Variants of a helical minibinder against a ParB/Sulfiredoxin domain-containing protein

The target was a ParB/Sulfiredoxin domain-containing protein from Alphaproteobacteria, possibly a single domain of it. Its binding site spanned helices, strands and loops, mixing many basic side chains with a few acidic and nonpolar ones.

Target sequence: MKTSIVQYQLLDPRKLIPTEEIDSDRVVELEQEIVQSGRWTRPITVHRGDWFVMDGHHRLTIAQRLDFKVLPVVLLDYGTVRVEAWRQGETITPDMIFEMARSGRKFPCKTTRHIFDGPPPACDIPLGELRHPDPAPSAKHSTAPS

Starting binder, 90 residues: GFNERREARRAIREMREVIRLLEREIEEKDSPELERRMEAVERPNRRLPKIYEDIQKEFPGSGSRDMRKLKRVFERMERKYDKAISRLLQ

Folding the sequences together gives this model.
Amino acid sequence: MKTSIVQYQLLDPRKLIPTEEIDSDRVVELEQEIVQSGRWTRPITVHRGDWFVMDGHHRLTIAQRLDFKVLPVVLLDYGTVRVEAWRQGETITPDMIFEMARSGRKFPCKTTRHIFDGPPPACDIPLGELRHPDPAPSAKHSTAPS
Amino acid sequence: GFNERREARRAIREMREVIRLLEREIEEKDSPELERRMEAVERPNRRLPKIYEDIQKEFPGSGSRDMRKLKRVFERMERKYDKAISRLLQ
Repeated sequence: MKTSIVQYQLLDPRKLIPTEEIDSDRVVELEQEIVQSGRWTRPITVHRGDWFVMDGHHRLTIAQRLDFKVLPVVLLDYGTVRVEAWRQGETITPDMIFEMARSGRKFPCKTTRHIFDGPPPACDIPLGELRHPDPAPSAKHSTAPS
Repeated sequence: GFNERREARRAIREMREVIRLLEREIEEKDSPELERRMEAVERPNRRLPKIYEDIQKEFPGSGSRDMRKLKRVFERMERKYDKAISRLLQ
């Protein structure tokens, strides 16, 4: 049976560690799209165990700006996700990302590209549920450490 | 010469194909296919800058029409790739 990356957990955005700078114009554009749709459709991918963001830096920033209490997160590792630089002549390895996360430094925007096998993770969550989550979500499976 | 023209024109054709794919990517409104389309340009995006660099080393200082066109097309490809990355920032 294949390991599914489509399962997500709801986690506190403040627990997630950014490792790459954002593009502020892109944040504004993406926030407008998300607010207009009213739906969160793409989980943030986060390294299992180290809690740094793999893909979703702009959406993490947006969630913080909108004061979301939880975000859908898919926990992954570099056994199932490949990382590389966007541009030829740059080298990006998992060890470099671990170092950034540990040190609190960030790569410039447009540096890291995380590549998944198969379709991108997806969800369909009303923004209201992320801003005001159900206090007793018996139908959800959460492994959030907080 | 003939070799310079041949190499430059071949590289230009490959770069134009990448530009065409990236332009469709930039104009595509639906994001789910965006990552698949970037995969289609992944291998050329690694290879073509090396080819450009090798051509520049082989014909240093050439100001020929084909070499000037190669430079313009390469720079356009790089700009389109940067814009496509911007659309993928999530």

All structures and outcomes were computed from models of the interface, and none was measured. Each trial edited the template, meaning the best design up to that point, and was compared with it.

Trial 1 made S31R and R46K in binder helix 2. Ser31 had no stable contact, and Arg46 formed a salt bridge with target Glu84. The variant was predicted to bind more tightly and became the template. Lys46 kept the bridge, while Arg31 lay near the like charges of target Arg26 and Arg42. Binder Gln90 gained a hydrogen bond to target Asp55, though other contacts were lost, leaving the cause unclear.

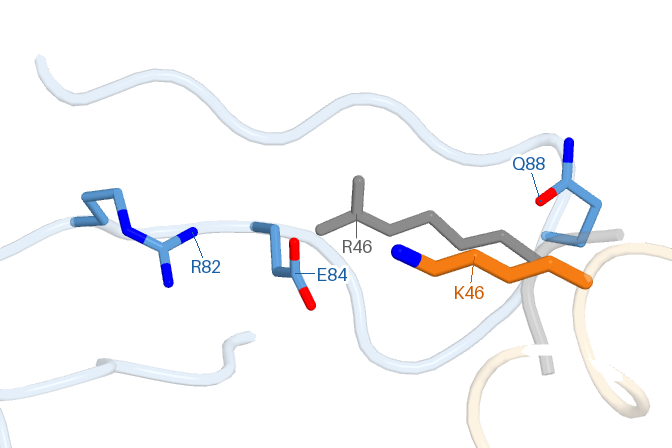
R46K beside target Arg82, Glu84 and Gln88, with the old side chain gray, the new one orange and target residues blue. Here and below, any dashes link polar atoms that lie close in one sampled model; some don't hold up in repeat predictions, and the text doesn't count them.

Trial 2 combined Y81L in helix 3 with L89Q and Q90G in the tail. Tyr81 lay against target Trp86 and hydrogen-bonded to its backbone, Leu89 touched target Arg26, His58, Cys109 and Lys110, and Gln90 bonded to target Arg42, Asp55 and Arg59. The predicted loss was large. The binder could not be placed reliably, perhaps because so much packing surface was removed.

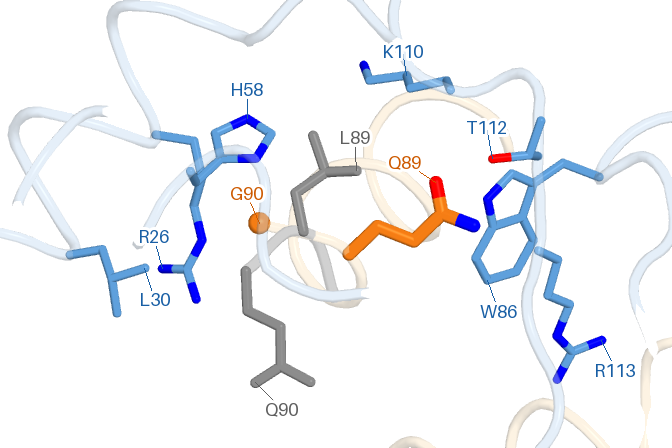
Q90G and L89Q overlaid on the template pose, near target Arg26, His58 and Lys110.

Trial 3 paired E78W with L89W. Glu78, in helix 3, only grazed target Arg87, whereas Leu89 nestled against target His58 and Lys110. Binding was predicted to be far weaker. No dependable pose emerged, and tryptophan may have been too bulky for the leucine's place.

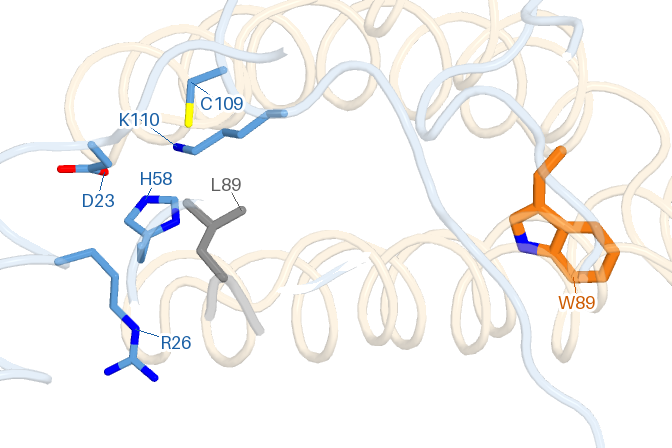
L89W overlaid on the template pose, near target His58, Cys109 and Lys110.

Trial 4 made Y81R, S86A and L89F, altering the same tyrosine and leucine along with a serine that hydrogen-bonded to target Lys110. The variant was far inferior by the score. Its placement was uncertain, and any of the three edits could have been responsible.

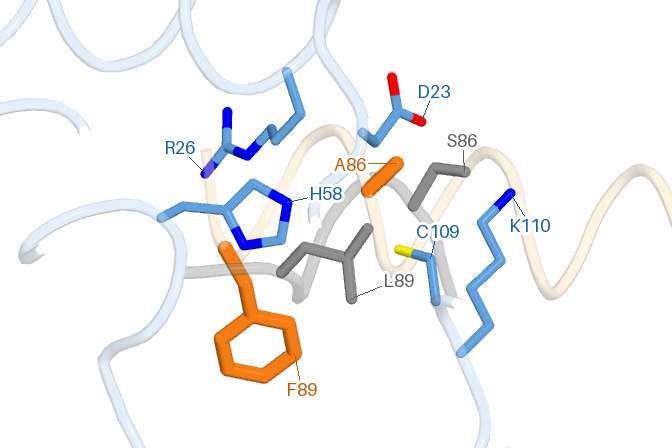
L89F and S86A overlaid on the template pose, near target His58 and Lys110.

Trial 5 tested I85Y alone, at a helix 3 residue resting against target Trp86 and Lys110. The edit was predicted to weaken binding greatly. The complex was poorly defined, suggesting that a space suited to isoleucine could not take a long aromatic side chain.

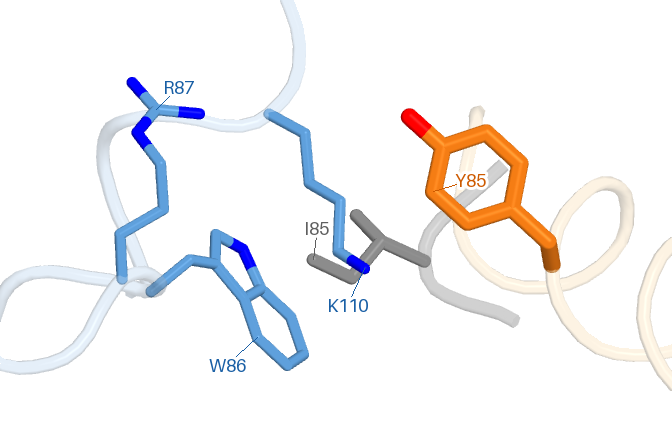
I85Y with target Trp86, Arg87 and Lys110.

Trial 6 combined E42V, L88Y and Q90D. Glu42, in helix 2, sat near the like charge of target Glu84, Leu88 touched target Trp86, and Gln90 bonded to target Asp55. By the model, the variant was less likely to bind. It had no reliable pose, so repulsion between the new aspartate and target Asp55 was only one possible cause.

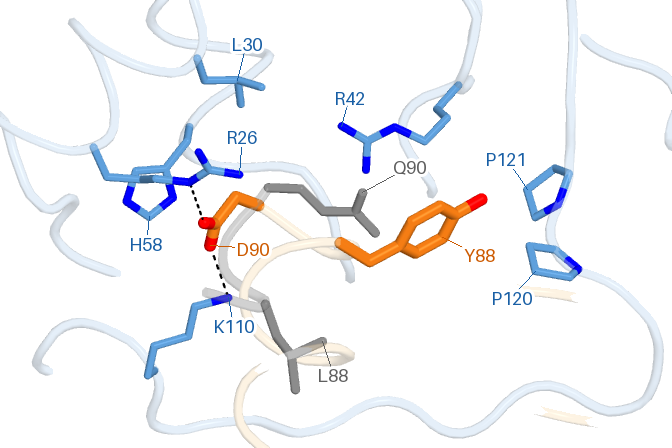
Q90D and L88Y with target Arg26, Leu30, Arg42 and His58.

Trial 7 made P49A in helix 2, where the proline had no lasting target contact. A large predicted gain followed, and the edit was carried forward. Ala49 met target Gln88. Along the same helix, Glu35 gained a salt bridge to target Arg42, Glu42 reached target Trp86, and Lys46 bonded to the backbone of target Ala85. Proline lacks the amide hydrogen that helices use, so alanine probably let this helix lie more regularly against the target.

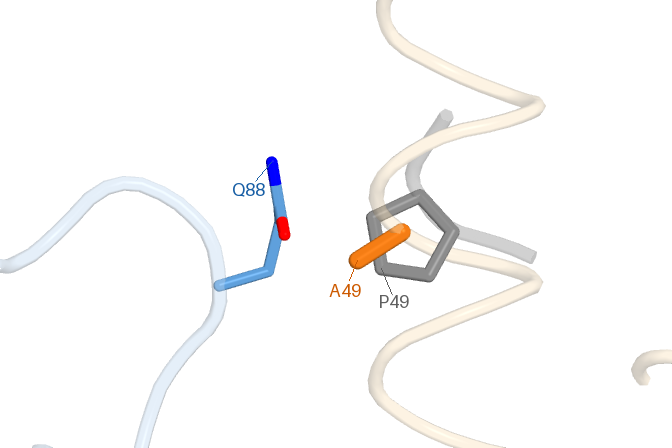
P49A with target Gln88.

Trial 8 introduced E39D, E42V and Q90L. Glu39 brushed target Arg113, with which Glu42 now formed a salt bridge, and Gln90 bonded to target Asp55 and the backbone of His58 and Arg59. The variant was predicted to bind much more weakly. No trustworthy pose was found, possibly reflecting the lost polar pairings.

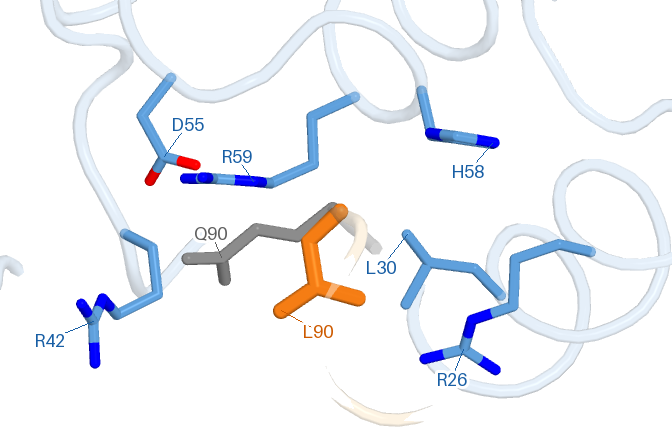
Q90L with target Leu30, Arg42, Asp55 and Arg59.

Trial 9 made only E39D and E42V, changing both glutamates near target Arg113. This too brought a large predicted loss. The binder lacked a settled position even with its Gln90 retained.

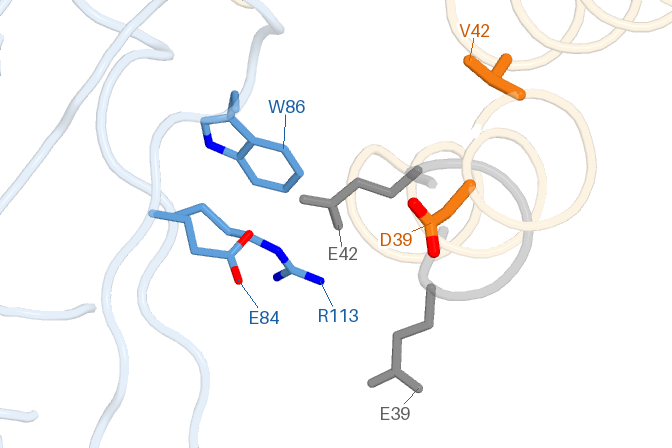
E42V and E39D overlaid on the template pose, near target Glu84, Trp86 and Arg113.

Trial 10 isolated E42V, replacing the glutamate that touched target Trp86 and Arg113. It was far inferior by the score. The pose was again unresolved. In this background, the salt bridge may have been worth more than relief from repulsion by target Glu84.

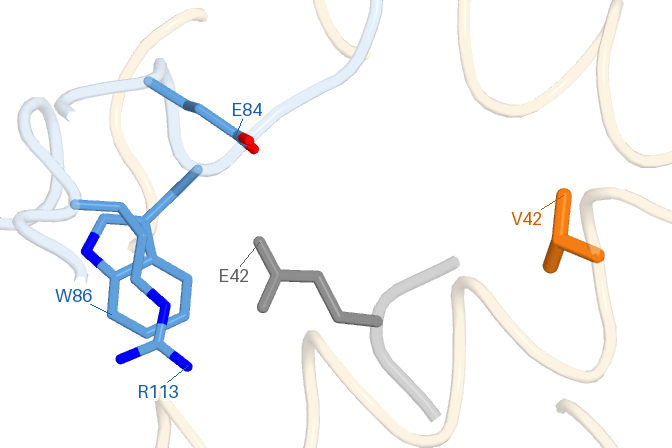
E42V overlaid on the template pose, near target Glu84, Trp86 and Arg113.

Trial 11 paired E42V with Q90L, removing the polar partners of target Arg113 and Asp55. The model made binding much less likely. No clear pose appeared, so the leucine by itself did not compensate for the valine.

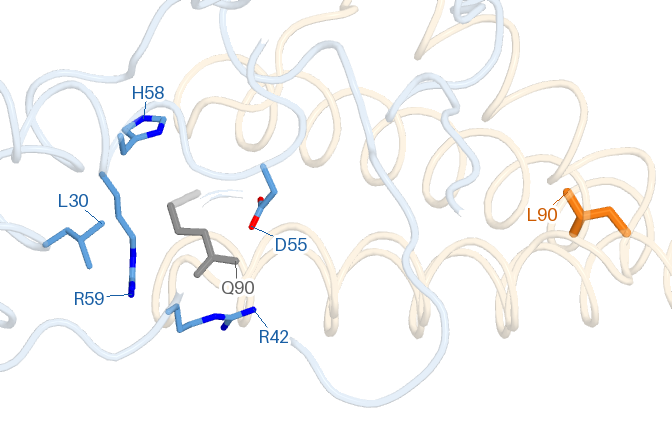
Q90L overlaid on the template pose, near target Leu30, Arg42 and Asp55.

Trial 12 made E42V and Q90L together with E25V, at a helix 1 position with no persistent target contact. This variant was predicted to bind more tightly, and all three edits entered the template. Val42 lay against target Trp86 and Arg113. Leu90 contacted target Leu30, Arg42 and Arg59 and kept the backbone hydrogen bonds, while binder Leu88 left target Trp86. Nonpolar side chains plausibly suited the tryptophan ring and the arginines' hydrocarbon stems. Yet only E25V separated this variant from trial 11, and Val25 made no stable contact either, so the interface did not explain the reversal.

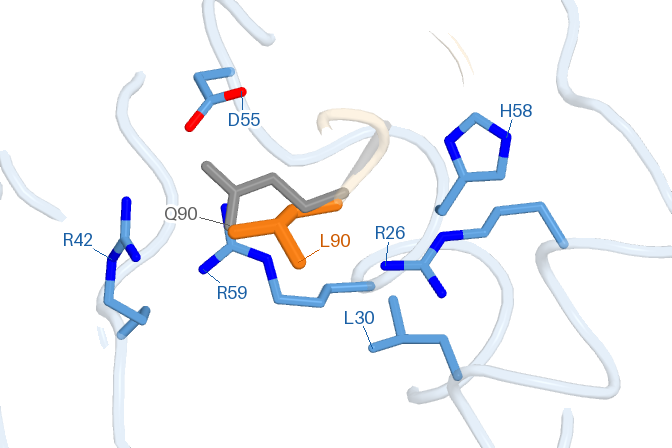
Q90L with target Leu30, Arg42, His58 and Arg59.

Trial 13 made P32V, E35I and E53D in helix 2. Pro32 had no regular partner, Glu35 paired with target Arg42, and Glu53 skimmed target Gln88. The predicted loss was large. The binder could not be positioned with confidence, and the missing salt bridge was a plausible contributor.

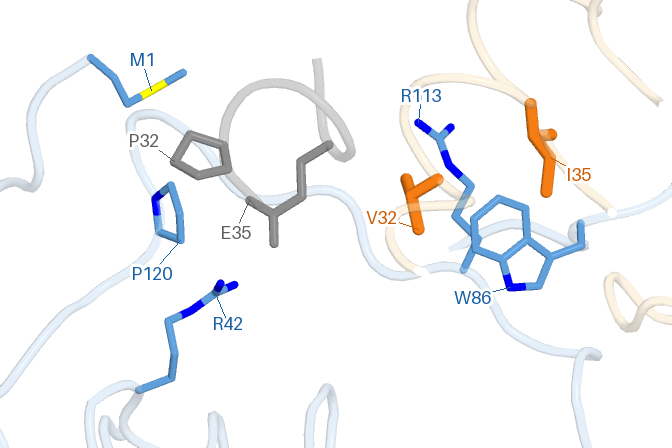
P32V and E35I overlaid on the template pose, near target Arg42, Trp86 and Arg113.

Trial 14 combined Y81F, D82N and L89I. Tyr81 bonded to the backbone of target Trp86, Asp82 bridged target Arg87 and Lys110, and Leu89 touched target Arg26, His58 and Lys110. Together the edits were predicted to weaken binding sharply. Phe81 kept its packing without the hydrogen bond, Asn82 made only a hydrogen bond to target Arg87, and Ile89 lost target Lys110. The salt bridge from binder Glu35 also disappeared. Small chemical changes had apparently added up.

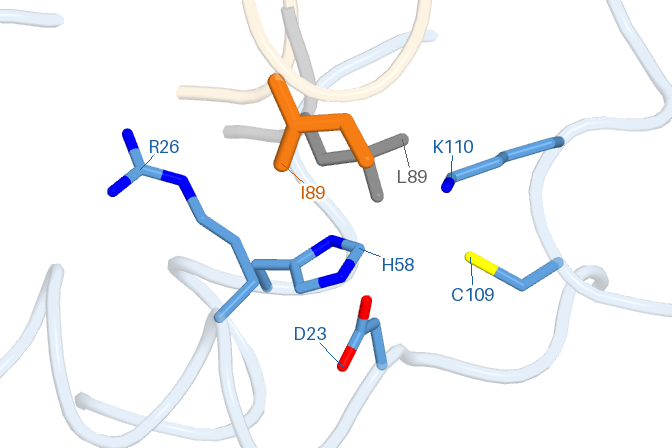
L89I with target Arg26, His58 and Lys110.

Trial 15 tested V42D, where the valine rested on target Trp86 and Arg113. The variant was predicted to bind far more weakly. Asp42 formed a salt bridge with target Arg113 but lay near target Glu84, and binder Lys46 lost its bridge to Glu84 and its bond to target Ala85. The short acid seemed to sacrifice packing and disturb its neighbor.

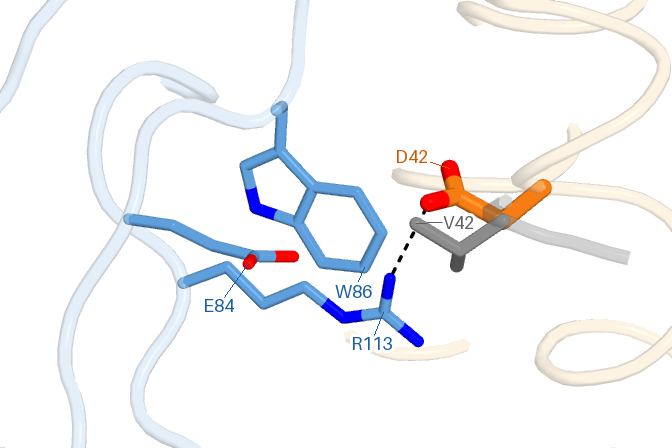
V42D with target Glu84, Trp86 and Arg113.

Trial 16 paired R36V with L90N. Arg36, in helix 2, had no consistent contact, whereas Leu90 lay against target Leu30, Arg42 and Arg59. The result was much inferior by the score. No firm pose emerged, perhaps because asparagine was too small and polar to replace that packing.

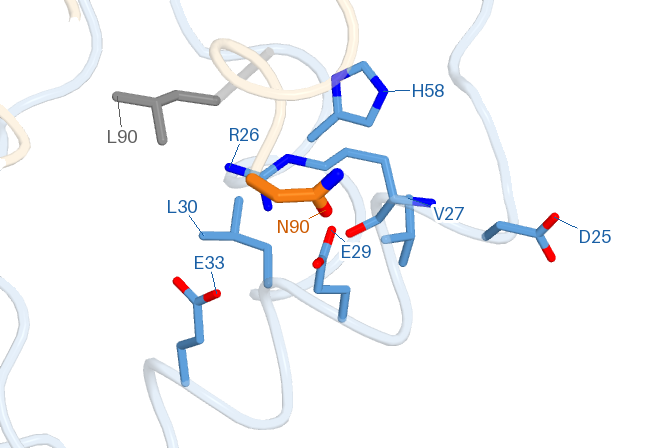
L90N overlaid on the template pose, near target Arg26, Leu30 and His58.

Trial 17 made M38K and L89K. Met38, in helix 2, touched target Trp86, and Leu89 sat among target Arg26, His58 and Lys110. By the model, binding became far less likely. The pose was uncertain, and positive charges probably suited neither nonpolar contact on this basic surface.

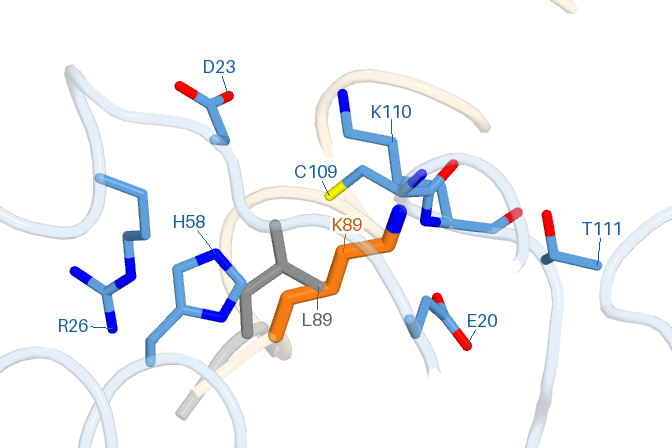
L89K overlaid on the template pose, near target Arg26, His58 and Lys110.

Trial 18 combined K46R and D82T. Lys46 ran along the target from Glu84 to Gln88, and Asp82 paired with target Arg87 and Lys110. A large predicted loss resulted, with no reliable pose. The starting design had accommodated Arg46, which made removal of the aspartate the likelier cause, although neither edit was isolated.

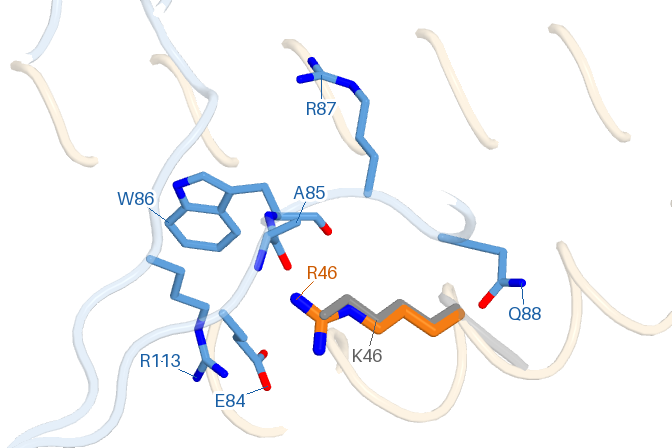
K46R overlaid on the template pose, near target Glu84, Trp86 and Gln88.

The best design was that of trial 12. It carried E25V, S31R, E42V, R46K, P49A and Q90L, had a confidently modelled interface, and was predicted to bind far more tightly than the start.

Its sequence: GFNERREARRAIREMREVIRLLERVIEEKDRPELERRMEAVVRPNKRLAKIYEDIQKEFPGSGSRDMRKLKRVFERMERKYDKAISRLLL

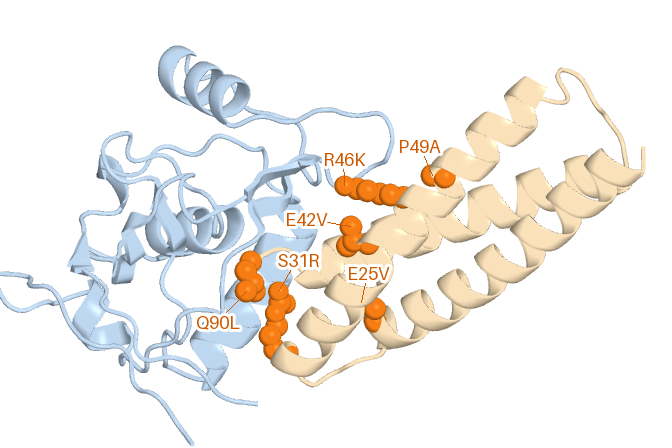
The whole final complex, with the target pale blue, the binder pale orange and side chains differing from the start as orange spheres.

Overall, the predictions favored a binder that surrounded target Trp86 with Met38, Val42, Lys46, Tyr81 and Ile85, and that had alanine rather than proline at position 49. Charge pairs flanked this patch, joining binder Glu35 to target Arg42, binder Lys46 to target Glu84, and binder Asp82 to target Arg87 and Lys110. The favored tail offered Leu89 and Leu90 for packing and its backbone for hydrogen bonds to target Arg26, His58 and Arg59. Binder Val42 and Leu90, however, were favored only in the company of Val25.

The predictions disfavored tyrosine at binder position 85 and aspartate at 42. They also went against every variant that replaced binder Glu35, Met38, Tyr81, Asp82 or Leu89, although those edits were only tested in combinations.